The target is a DsrE family protein from the PVC group: MKVAIIVISDPQSGGDEAEGRAINALVLAHECKEGGDEVALIFKGAGTRWPERLSRLDHRASALYNSVRDTVRGASRTCAKNFGAAESAVAAGVPLIADTPLAGTEGVLGLRPYLADDWKLVVF

The starting binder is a nanobody (VHH): QVQLQESGGGLVQAGGSLRLSCAASGSISSFDAMGWYRQAPGKQREFVAISTDEEEVAAGSVKGRFTISRDNAKNTVYLQMNSLEPEDTAVYYCNVKLRTSNYWGQGTQVTVSA

The predicted pose of the binder on its target:
């Protein structure tokens, strides 16, 4: 099975709900990886703030994130810039992806290639 | 499809250095990211370093000791490992991200003796 897991929830303003969404995204990535699936973990929108937060040793989901760290596809470039997360995502070792041109921007991480290639998409 | 071949692993004493190489089929300038991961026996695969069109970044545990670099003319990515410690002992895997695909090499063993 091929699964793309997209995290949009905002660690900055979203409180327990955003944290719960991110943790459940990581749980799904772990389940699918252990099941032998192809997994692409993707950060878009305000979710581009998660790589820095999940890389902190004192974050409760840090160990879970590390267990699925090899499934990270990247963070959307324009999203990361717009949400002030570009430097922090890169410092956390998450690439900024701009494979989809969008006029007036530096490009975004496109989801259409996953849909066209019959990936299952799950948004958190 | 991208094919990856790691080389340069081996046995080294603590404090020593190694340089790993990963030769890729196709032009590495077209890849979204290239990186290195490692797996010690009984442990999960862990992030080591990644190279993108923006930057080169190493994991916090190896920052300042390990450096990733590219040679586009040779279609090769390198991991320079300095000040090696026994805890760096693992199989090191090359990784390439291209579009929706994630490609892995076969791995090369690095063993650091005390």
């Amino acid at each position: 099975m091929k699964v793309a897991i997209i995290v949009i929830s905002d660690p900055q303003s979203g409180g327990d709900e955003a944290e719960g969404r991110a943790i459940n995204a990581l749980v799904l990535a772990h389940e699918c990886k252990e099941g032998g699936d192809e997994v692409a973990l993707i950060f878009k929108g305000a979710g581009t703030r998660w790589p820095e937060r999940l890389s902190r040793l004192d974050h409760r989901a840090s160990a879970l994130y590390n267990s699925v760290r090899d499934t990270v596809r990247g963070a959307s470039r324009t999203c990361a810039k717009n949400f002030g997360a570009a430097e922090s995502a890169v410092a956390a070792g998450v690439p900024l992806i701009a494979d989809t041109p969008l006029a007036g921007t530096e490009g975004v991480l496109g989801l259409r290639p996953y849909l066209a290639d019959d990936w299952k998409l799950v948004v958190f | 499809q991208v094919q990856l071949q790691e080389s340069g692993g081996g046995l080294v004493q603590a404090g020593g250095s190694l340089r790993l190489s990963c030769a890729a089929s196709g032009s590495i300038s077209s890849f979204d990211a290239m990186g290195w991961y490692r797996q010690a026996p009984g442990k999960q695969r862990e992030f080591v370093a990644i190279s993108t069109d923006e930057e080169e970044v190493a994991a916090g545990s190896v920052k300042g000791r390990f450096t990733i670099s590219r040679d586009n003319a040779k279609n090769t990515v390198y991991l320079q490992m300095n000040s090696l410690e026994p805890e760096d002992t693992a199989v090191y895997y090359c990784n390439v991200k291209l579009r929706t695909s994630n490609y892995w090499g076969q791995g090369t063993q690095v063993t650091v003796s005390a």

Numbering runs sequentially along each chain and follows no antibody scheme. Every outcome here is a prediction, drawn from computed structures of the complex rather than from measurement.

The site combines helix surfaces with neighboring loops. The binder's framework lies against target Ser67, Arg69 and Asp70, while CDR2 covers Val90, Gly93 and Pro95 and offers acidic side chains to Arg77. In CDR1, Asp32 pairs with target Arg73. CDR3 hydrogen-bonds to the target loop at Val72 and Arg73 and reaches a largely nonpolar patch formed by Pro113, Tyr114 and Trp119. Each swap is made in the best design so far, called the working design, and is judged against it.

## Trial 1: T100Y

Thr100 in CDR3 rests against target Pro113, Tyr114 and Trp119. Replacing it with tyrosine is predicted to be severely damaging. The variant cannot be placed reliably on the target, so its contacts are unknown. The aromatic ring may be too large for the space that threonine occupies.

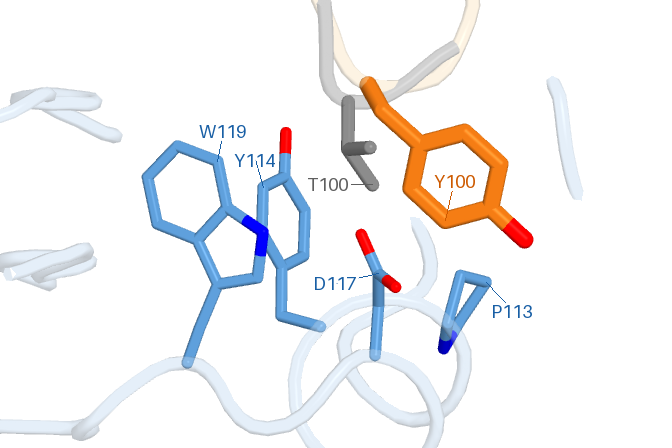
T100Y beside target Pro113, Tyr114, Asp117 and Trp119, with the old side chain gray, the new one orange and target residues blue. Throughout, dashed lines are the polar contacts of just the one model drawn; the text follows the consensus of the predictions, so the two can differ.

## Trial 2: T100I

The same threonine, on the same patch, now becomes isoleucine. This swap is predicted to be highly advantageous and enters the working design.

Ile100 touches target Pro113, Tyr114 and Asp117, though not Trp119. Elsewhere, binder Glu54 gains contact with target Val90, while binder Phe47, Ile50 and Val57 lose Gly93, Pro95 and Val90, respectively. Isoleucine keeps threonine's branch at the beta carbon but carries an ethyl group in place of the hydroxyl, which probably suits the nonpolar rings better.

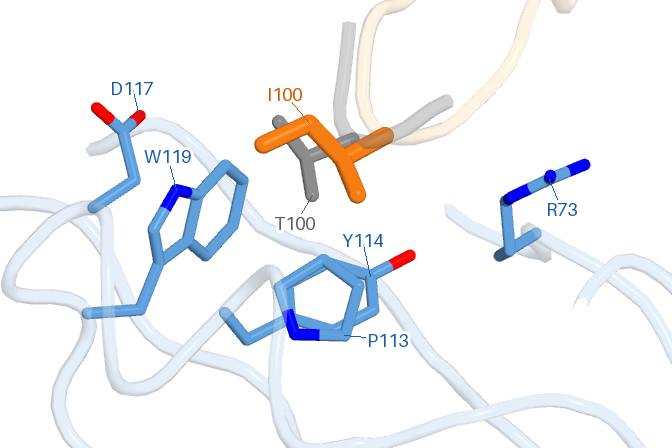
T100I with target Pro113, Tyr114, Asp117 and Trp119.

## Trial 3: I100L

Leucine replaces its isomer Ile100, which lies against target Pro113, Tyr114 and Asp117. The predicted effect is damaging. Leucine reaches the same residues, while binder Lys97 gains contact with target Pro95 and binder Ser101 hydrogen-bonds to target Glu38. These contacts do not explain the loss, but moving the branch one carbon outward may worsen the fit.

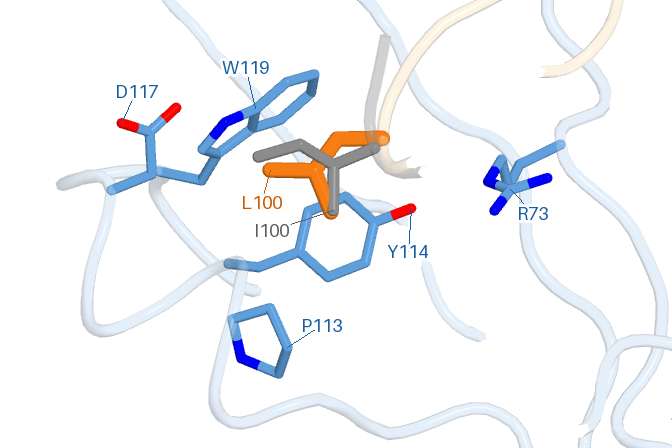
I100L against target Pro113, Tyr114, Asp117 and Trp119.

## Trial 4: R99W

Arg99 in CDR3 hydrogen-bonds through its backbone to target Arg73. Tryptophan at this position is predicted to be strongly damaging. The backbone bond survives, and the indole adds contacts with the target's Asp99 and Pro113. Accommodating so broad a ring may strain CDR3 by more than the extra contact repays.

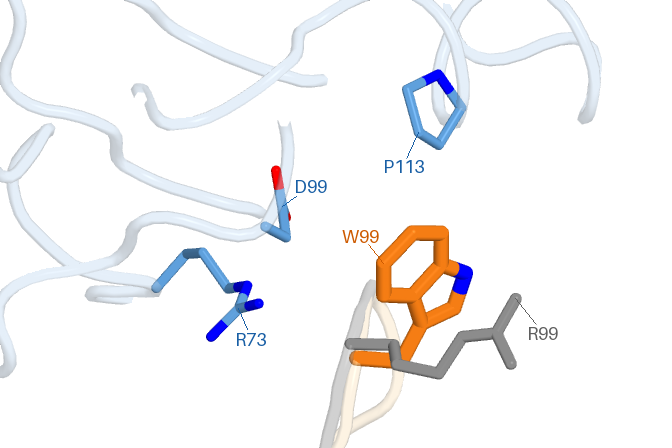
R99W near target Arg73, Asp99 and Pro113.

## Trial 5: I100S

Serine takes the place of binder Ile100, the neighbor of target Pro113, Tyr114 and Asp117. The swap is predicted to be very damaging. Of those partners, serine keeps only Tyr114, and the framework and CDR2 contacts that shifted with T100I revert. A short polar side chain apparently covers too little of the patch.

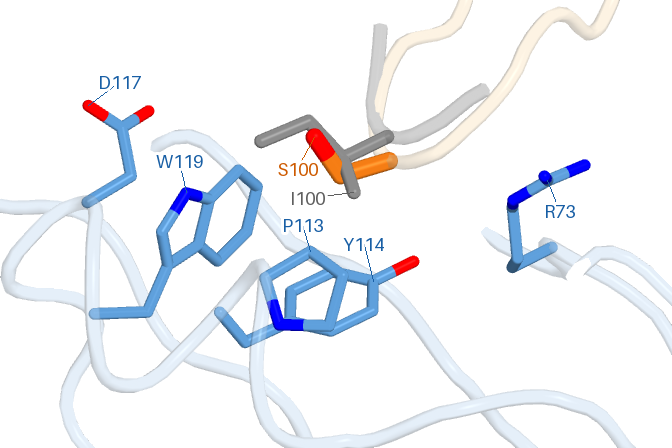
I100S with target Pro113, Tyr114, Asp117 and Trp119.

## Trial 6: S101R

Ser101 in CDR3 has no lasting contact with the target. Changing it to arginine is predicted to be advantageous, and the working design becomes T100I+S101R.

Arg101 lies along target Glu38 and forms salt bridges with both Glu38 and Asp117. Next door, Ile100 gains contact with target Trp119 and a backbone hydrogen bond to Tyr114, and binder Lys97 meets target Pro95. The long cationic side chain seems to tie CDR3 to acidic groups that serine cannot hold, outweighing any repulsion from nearby target Lys2.

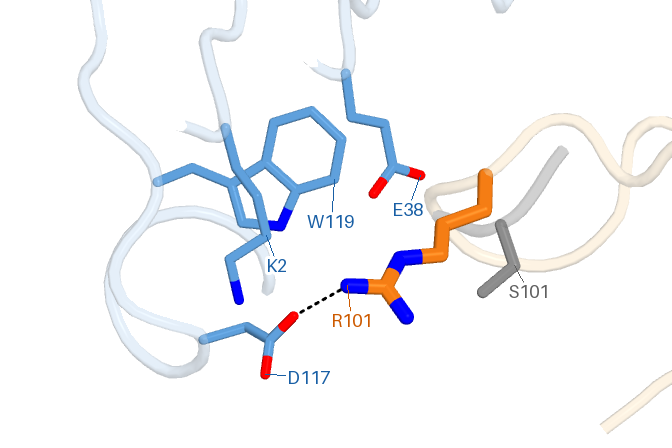
S101R among target Lys2, Glu38, Asp117 and Trp119.

## Trial 7: R99Y

Binder Arg99, whose backbone bonds to target Arg73, is exchanged for tyrosine. The swap is predicted to be tolerated, with no clear change, so arginine stays. Tyr99 keeps the bond, and framework Tyr37 gains a hydrogen bond to the backbone of target Arg69. The positive charge at position 99 appears dispensable, and an aromatic ring is evidently not harmful in itself.

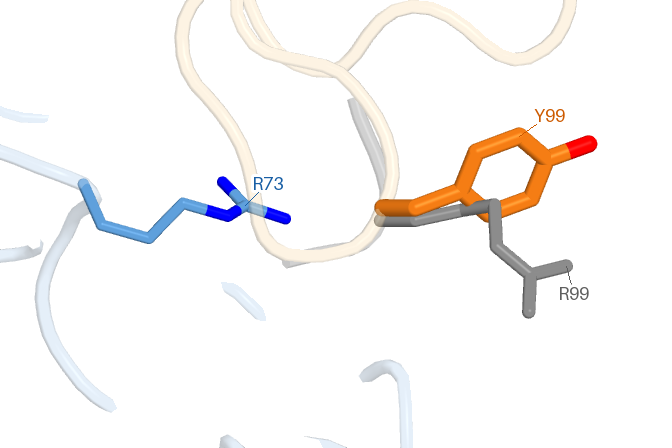
R99Y beside target Arg73.

## Trial 8: E55L

In CDR2, Glu55 leans on target Val90. Leucine here is predicted to be tolerated but essentially neutral, and it is not carried forward. Leu55 touches the same valine. A hydrocarbon might seem the better partner, but glutamate's methylene groups may already supply what this contact needs.

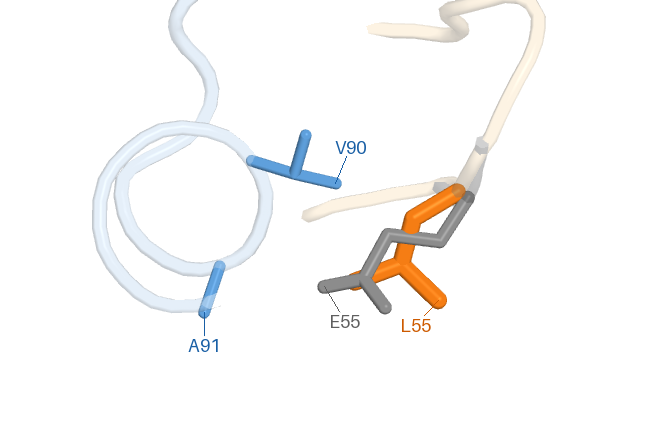
E55L near target Val90 and Ala91.

## Trial 9: V57I

Val57 in CDR2 sits against target Ala91 and Gly93, and isoleucine enlarges it by one carbon. The prediction is that this is severely damaging. Ile57 has the same partners, so the contacts offer no explanation. One possibility is that valine already fits closely against the target backbone, leaving no room to grow.

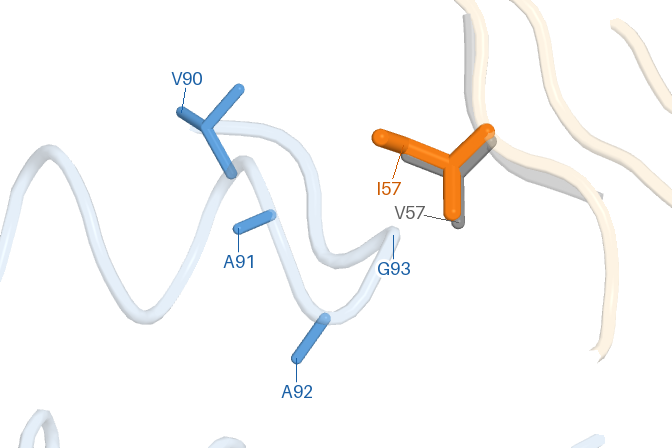
V57I against target Val90, Ala91, Ala92 and Gly93.

## Trial 10: I50R

Arginine replaces Ile50, a CDR2 residue in contact with target Gly93. This swap is predicted to be highly damaging, and no dependable arrangement of the complex emerges. A long, charged side chain probably fits poorly against the glycine, and target Arg69 nearby could repel it.

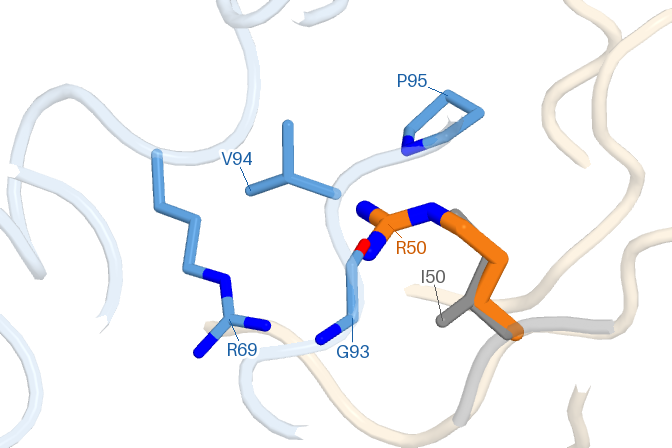
I50R laid onto the earlier design's pose, with target Arg69, Gly93, Val94 and Pro95.

## Trial 11: I100R

Binder Ile100 now touches target Pro113, Tyr114, Asp117 and Trp119, and its backbone bonds to Tyr114. Arginine in its place is predicted to be damaging.

Arg100 keeps Pro113 and Tyr114 and forms a salt bridge with target Asp99, but gives up Asp117 and Trp119. Binder Lys97 and Asn102 gain contacts with target Arg73 and Thr71, respectively, while binder Arg99 loses its bond to Arg73. The new ion pair apparently does not make up for the disturbed fit.

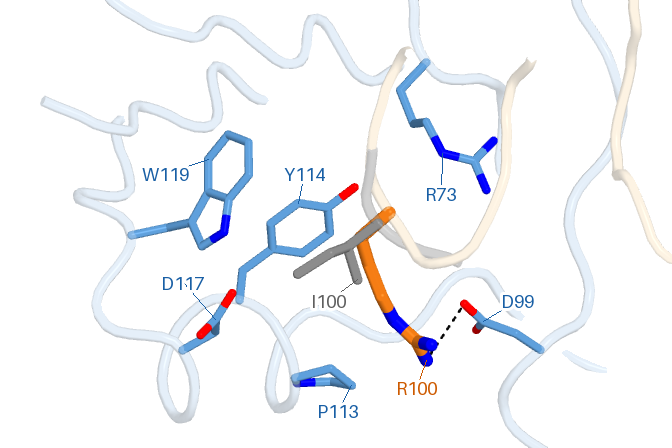
I100R with target Arg73, Asp99, Pro113, Tyr114, Asp117 and Trp119.

## Trial 12: R101P

Binder Arg101, which bridges target Glu38 and Asp117, becomes proline. The predicted result is severely damaging, and the binder's placement is too uncertain for contacts to be read. Proline cannot form the salt bridges, and its ring restricts the backbone, which may also bend CDR3 out of shape.

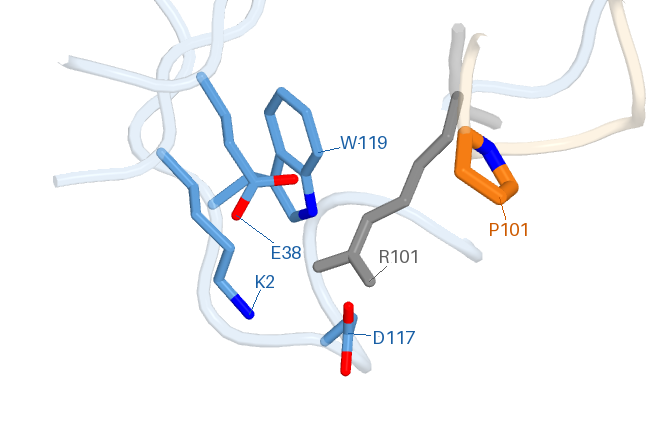
R101P near target Lys2, Glu38, Asp117 and Trp119.

## Trial 13: R99T

Threonine is tried in place of binder Arg99, the backbone partner of target Arg73. It is predicted to be damaging. That bond persists, but binder Asn102 loses its hydrogen bond to the backbone of target Val72. Branching close to the main chain may favor a slightly different loop shape.

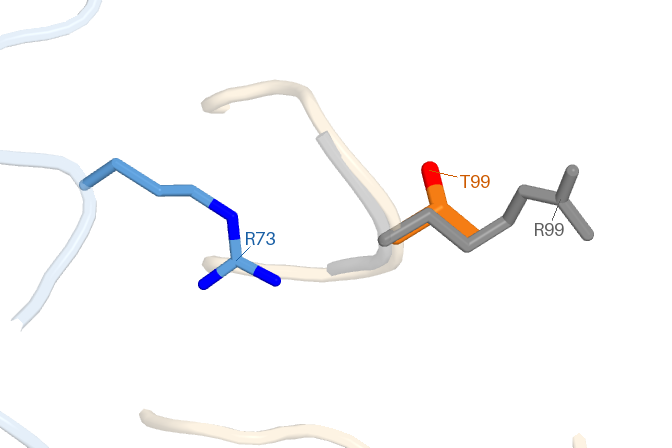
R99T beside target Arg73.

## Trial 14: D32R

Asp32 in CDR1 forms a salt bridge with target Arg73 and touches Ile97. Reversing its charge with arginine is predicted to be damaging. Arg32 only grazes those residues, although binder Glu54 gains contact with target Leu96. The likely cause is the exchange of an ion pair for neighboring positive charges.

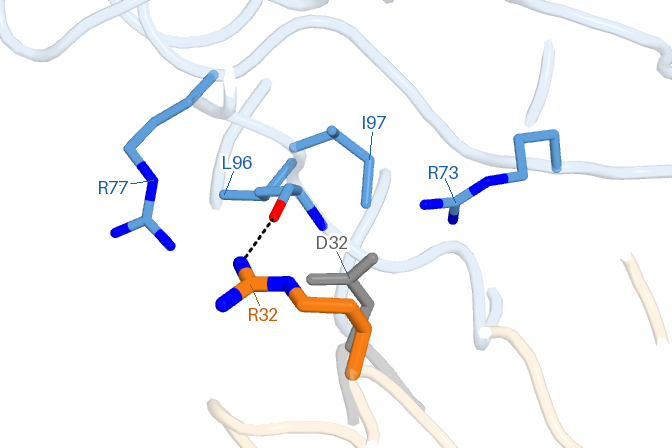
D32R with target Arg73, Arg77, Leu96 and Ile97.

## Trial 15: R101Q

Glutamine replaces binder Arg101 at its contact with target Glu38 and Asp117. The swap is predicted to be damaging. Gln101 merely brushes Asp117, and the contacts that binder Lys97 and Ile100 gained with S101R disappear. A shorter, neutral amide seems unable to hold the loop as arginine does.

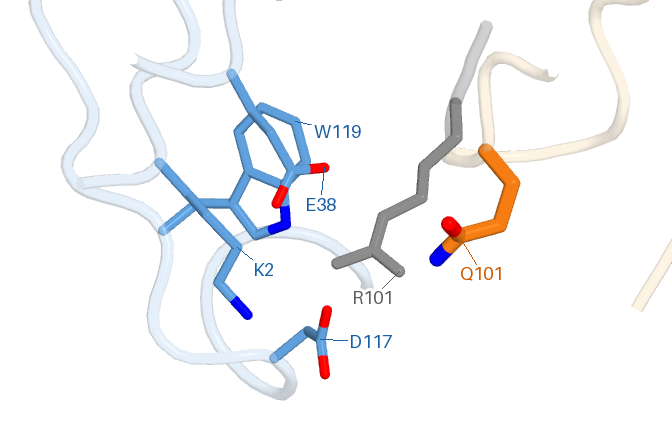
R101Q among target Lys2, Glu38, Asp117 and Trp119.

## Trial 16: R101L

The same arginine, paired with target Glu38 and Asp117, is changed to leucine. Here the predicted effect is strongly damaging. Leu101 settles against target Trp119, the salt bridges vanish, and binder Asn102 loses its bond to target Val72. The nonpolar side chain may draw the loop away from its favored path.

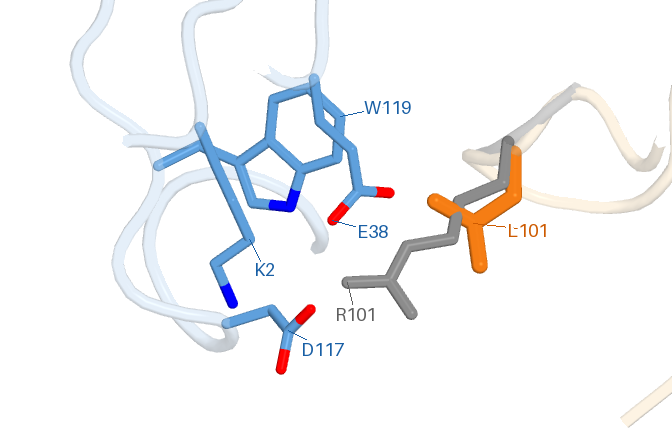
R101L with target Lys2, Glu38, Asp117 and Trp119.

## Trial 17: R99G

Glycine removes the side chain of binder Arg99, whose only steady contact is the backbone bond to target Arg73. The swap is predicted to be advantageous and joins the working design.

The bond remains, and binder Lys97 now also rests against Arg73. Glycine may let the loop adopt a conformation that side chains hinder. Relief of charge repulsion is unlikely to be the whole reason, since tyrosine, threonine and tryptophan also remove the charge without benefit.

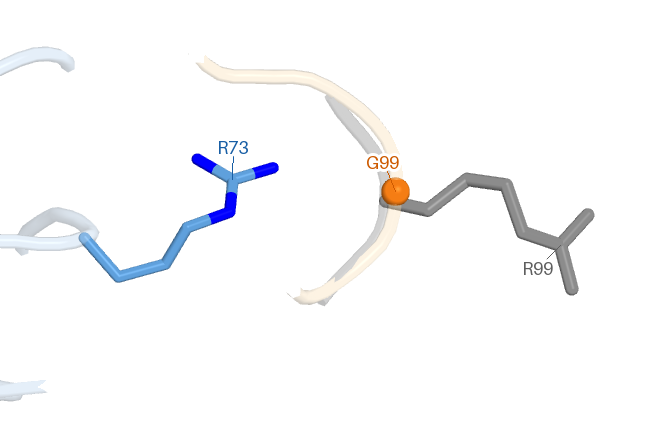
R99G beside target Arg73.

## Trial 18: L98I

Leu98 in CDR3 makes only glancing contact with target Arg73. Its replacement by isoleucine is predicted to be very damaging. Ile98 has no persistent target partner, binder Lys97 loses contact with target Arg73 and Pro95, and framework Gln44 loses a hydrogen bond to target Glu34. Leucine probably matters by supporting the shape of CDR3 from within the binder.

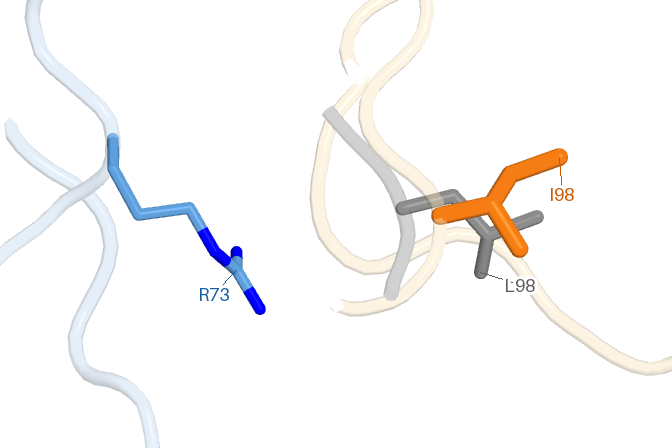
L98I near target Arg73.

## The final design and what the site favors

The best design overall, R99G+T100I+S101R, is predicted to be a large improvement on the start: QVQLQESGGGLVQAGGSLRLSCAASGSISSFDAMGWYRQAPGKQREFVAISTDEEEVAAGSVKGRFTISRDNAKNTVYLQMNSLEPEDTAVYYCNVKLGIRNYWGQGTQVTVSA

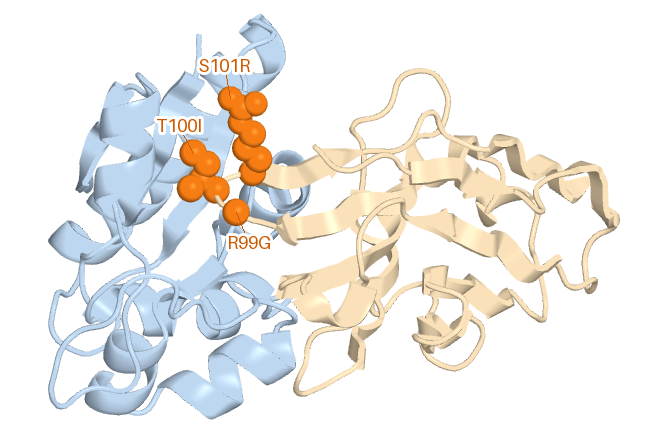
The whole final complex, with the target pale blue, the binder pale orange and the side chains that differ from the start as orange spheres.

The predictions favor a CDR3 in which adjacent positions do different jobs. Position 99 bonds through its backbone and does best as glycine. Position 100 prefers a medium-sized, beta-branched hydrocarbon against target Pro113, Tyr114 and Trp119, with isoleucine ahead of every alternative tried. Position 101 favors arginine, with the length and charge to engage target Glu38 and Asp117.

Around these, the predictions favor keeping binder Asp32 opposite target Arg73, the compact nonpolar Ile50 and Val57 against target Gly93, and Leu98 within the loop. Position 55 accepts either glutamate or leucine. The modeled interface also includes salt bridges from binder Arg45 to target Asp70 and from binder Glu54 to target Arg77, and hydrogen bonds from binder Lys97 and Asn102 to the backbone of target Val72, although no swap tests these positions.

The changes predicted to be worth avoiding are arginine at 32 or 50, extra bulk at 57, tryptophan or threonine at 99, tyrosine or a small polar residue at 100, and loss of the charge at 101. Even exchanging leucine and isoleucine is disfavored at 98 and 100, which suggests that this site is sensitive to side-chain shape as well as hydrophobicity.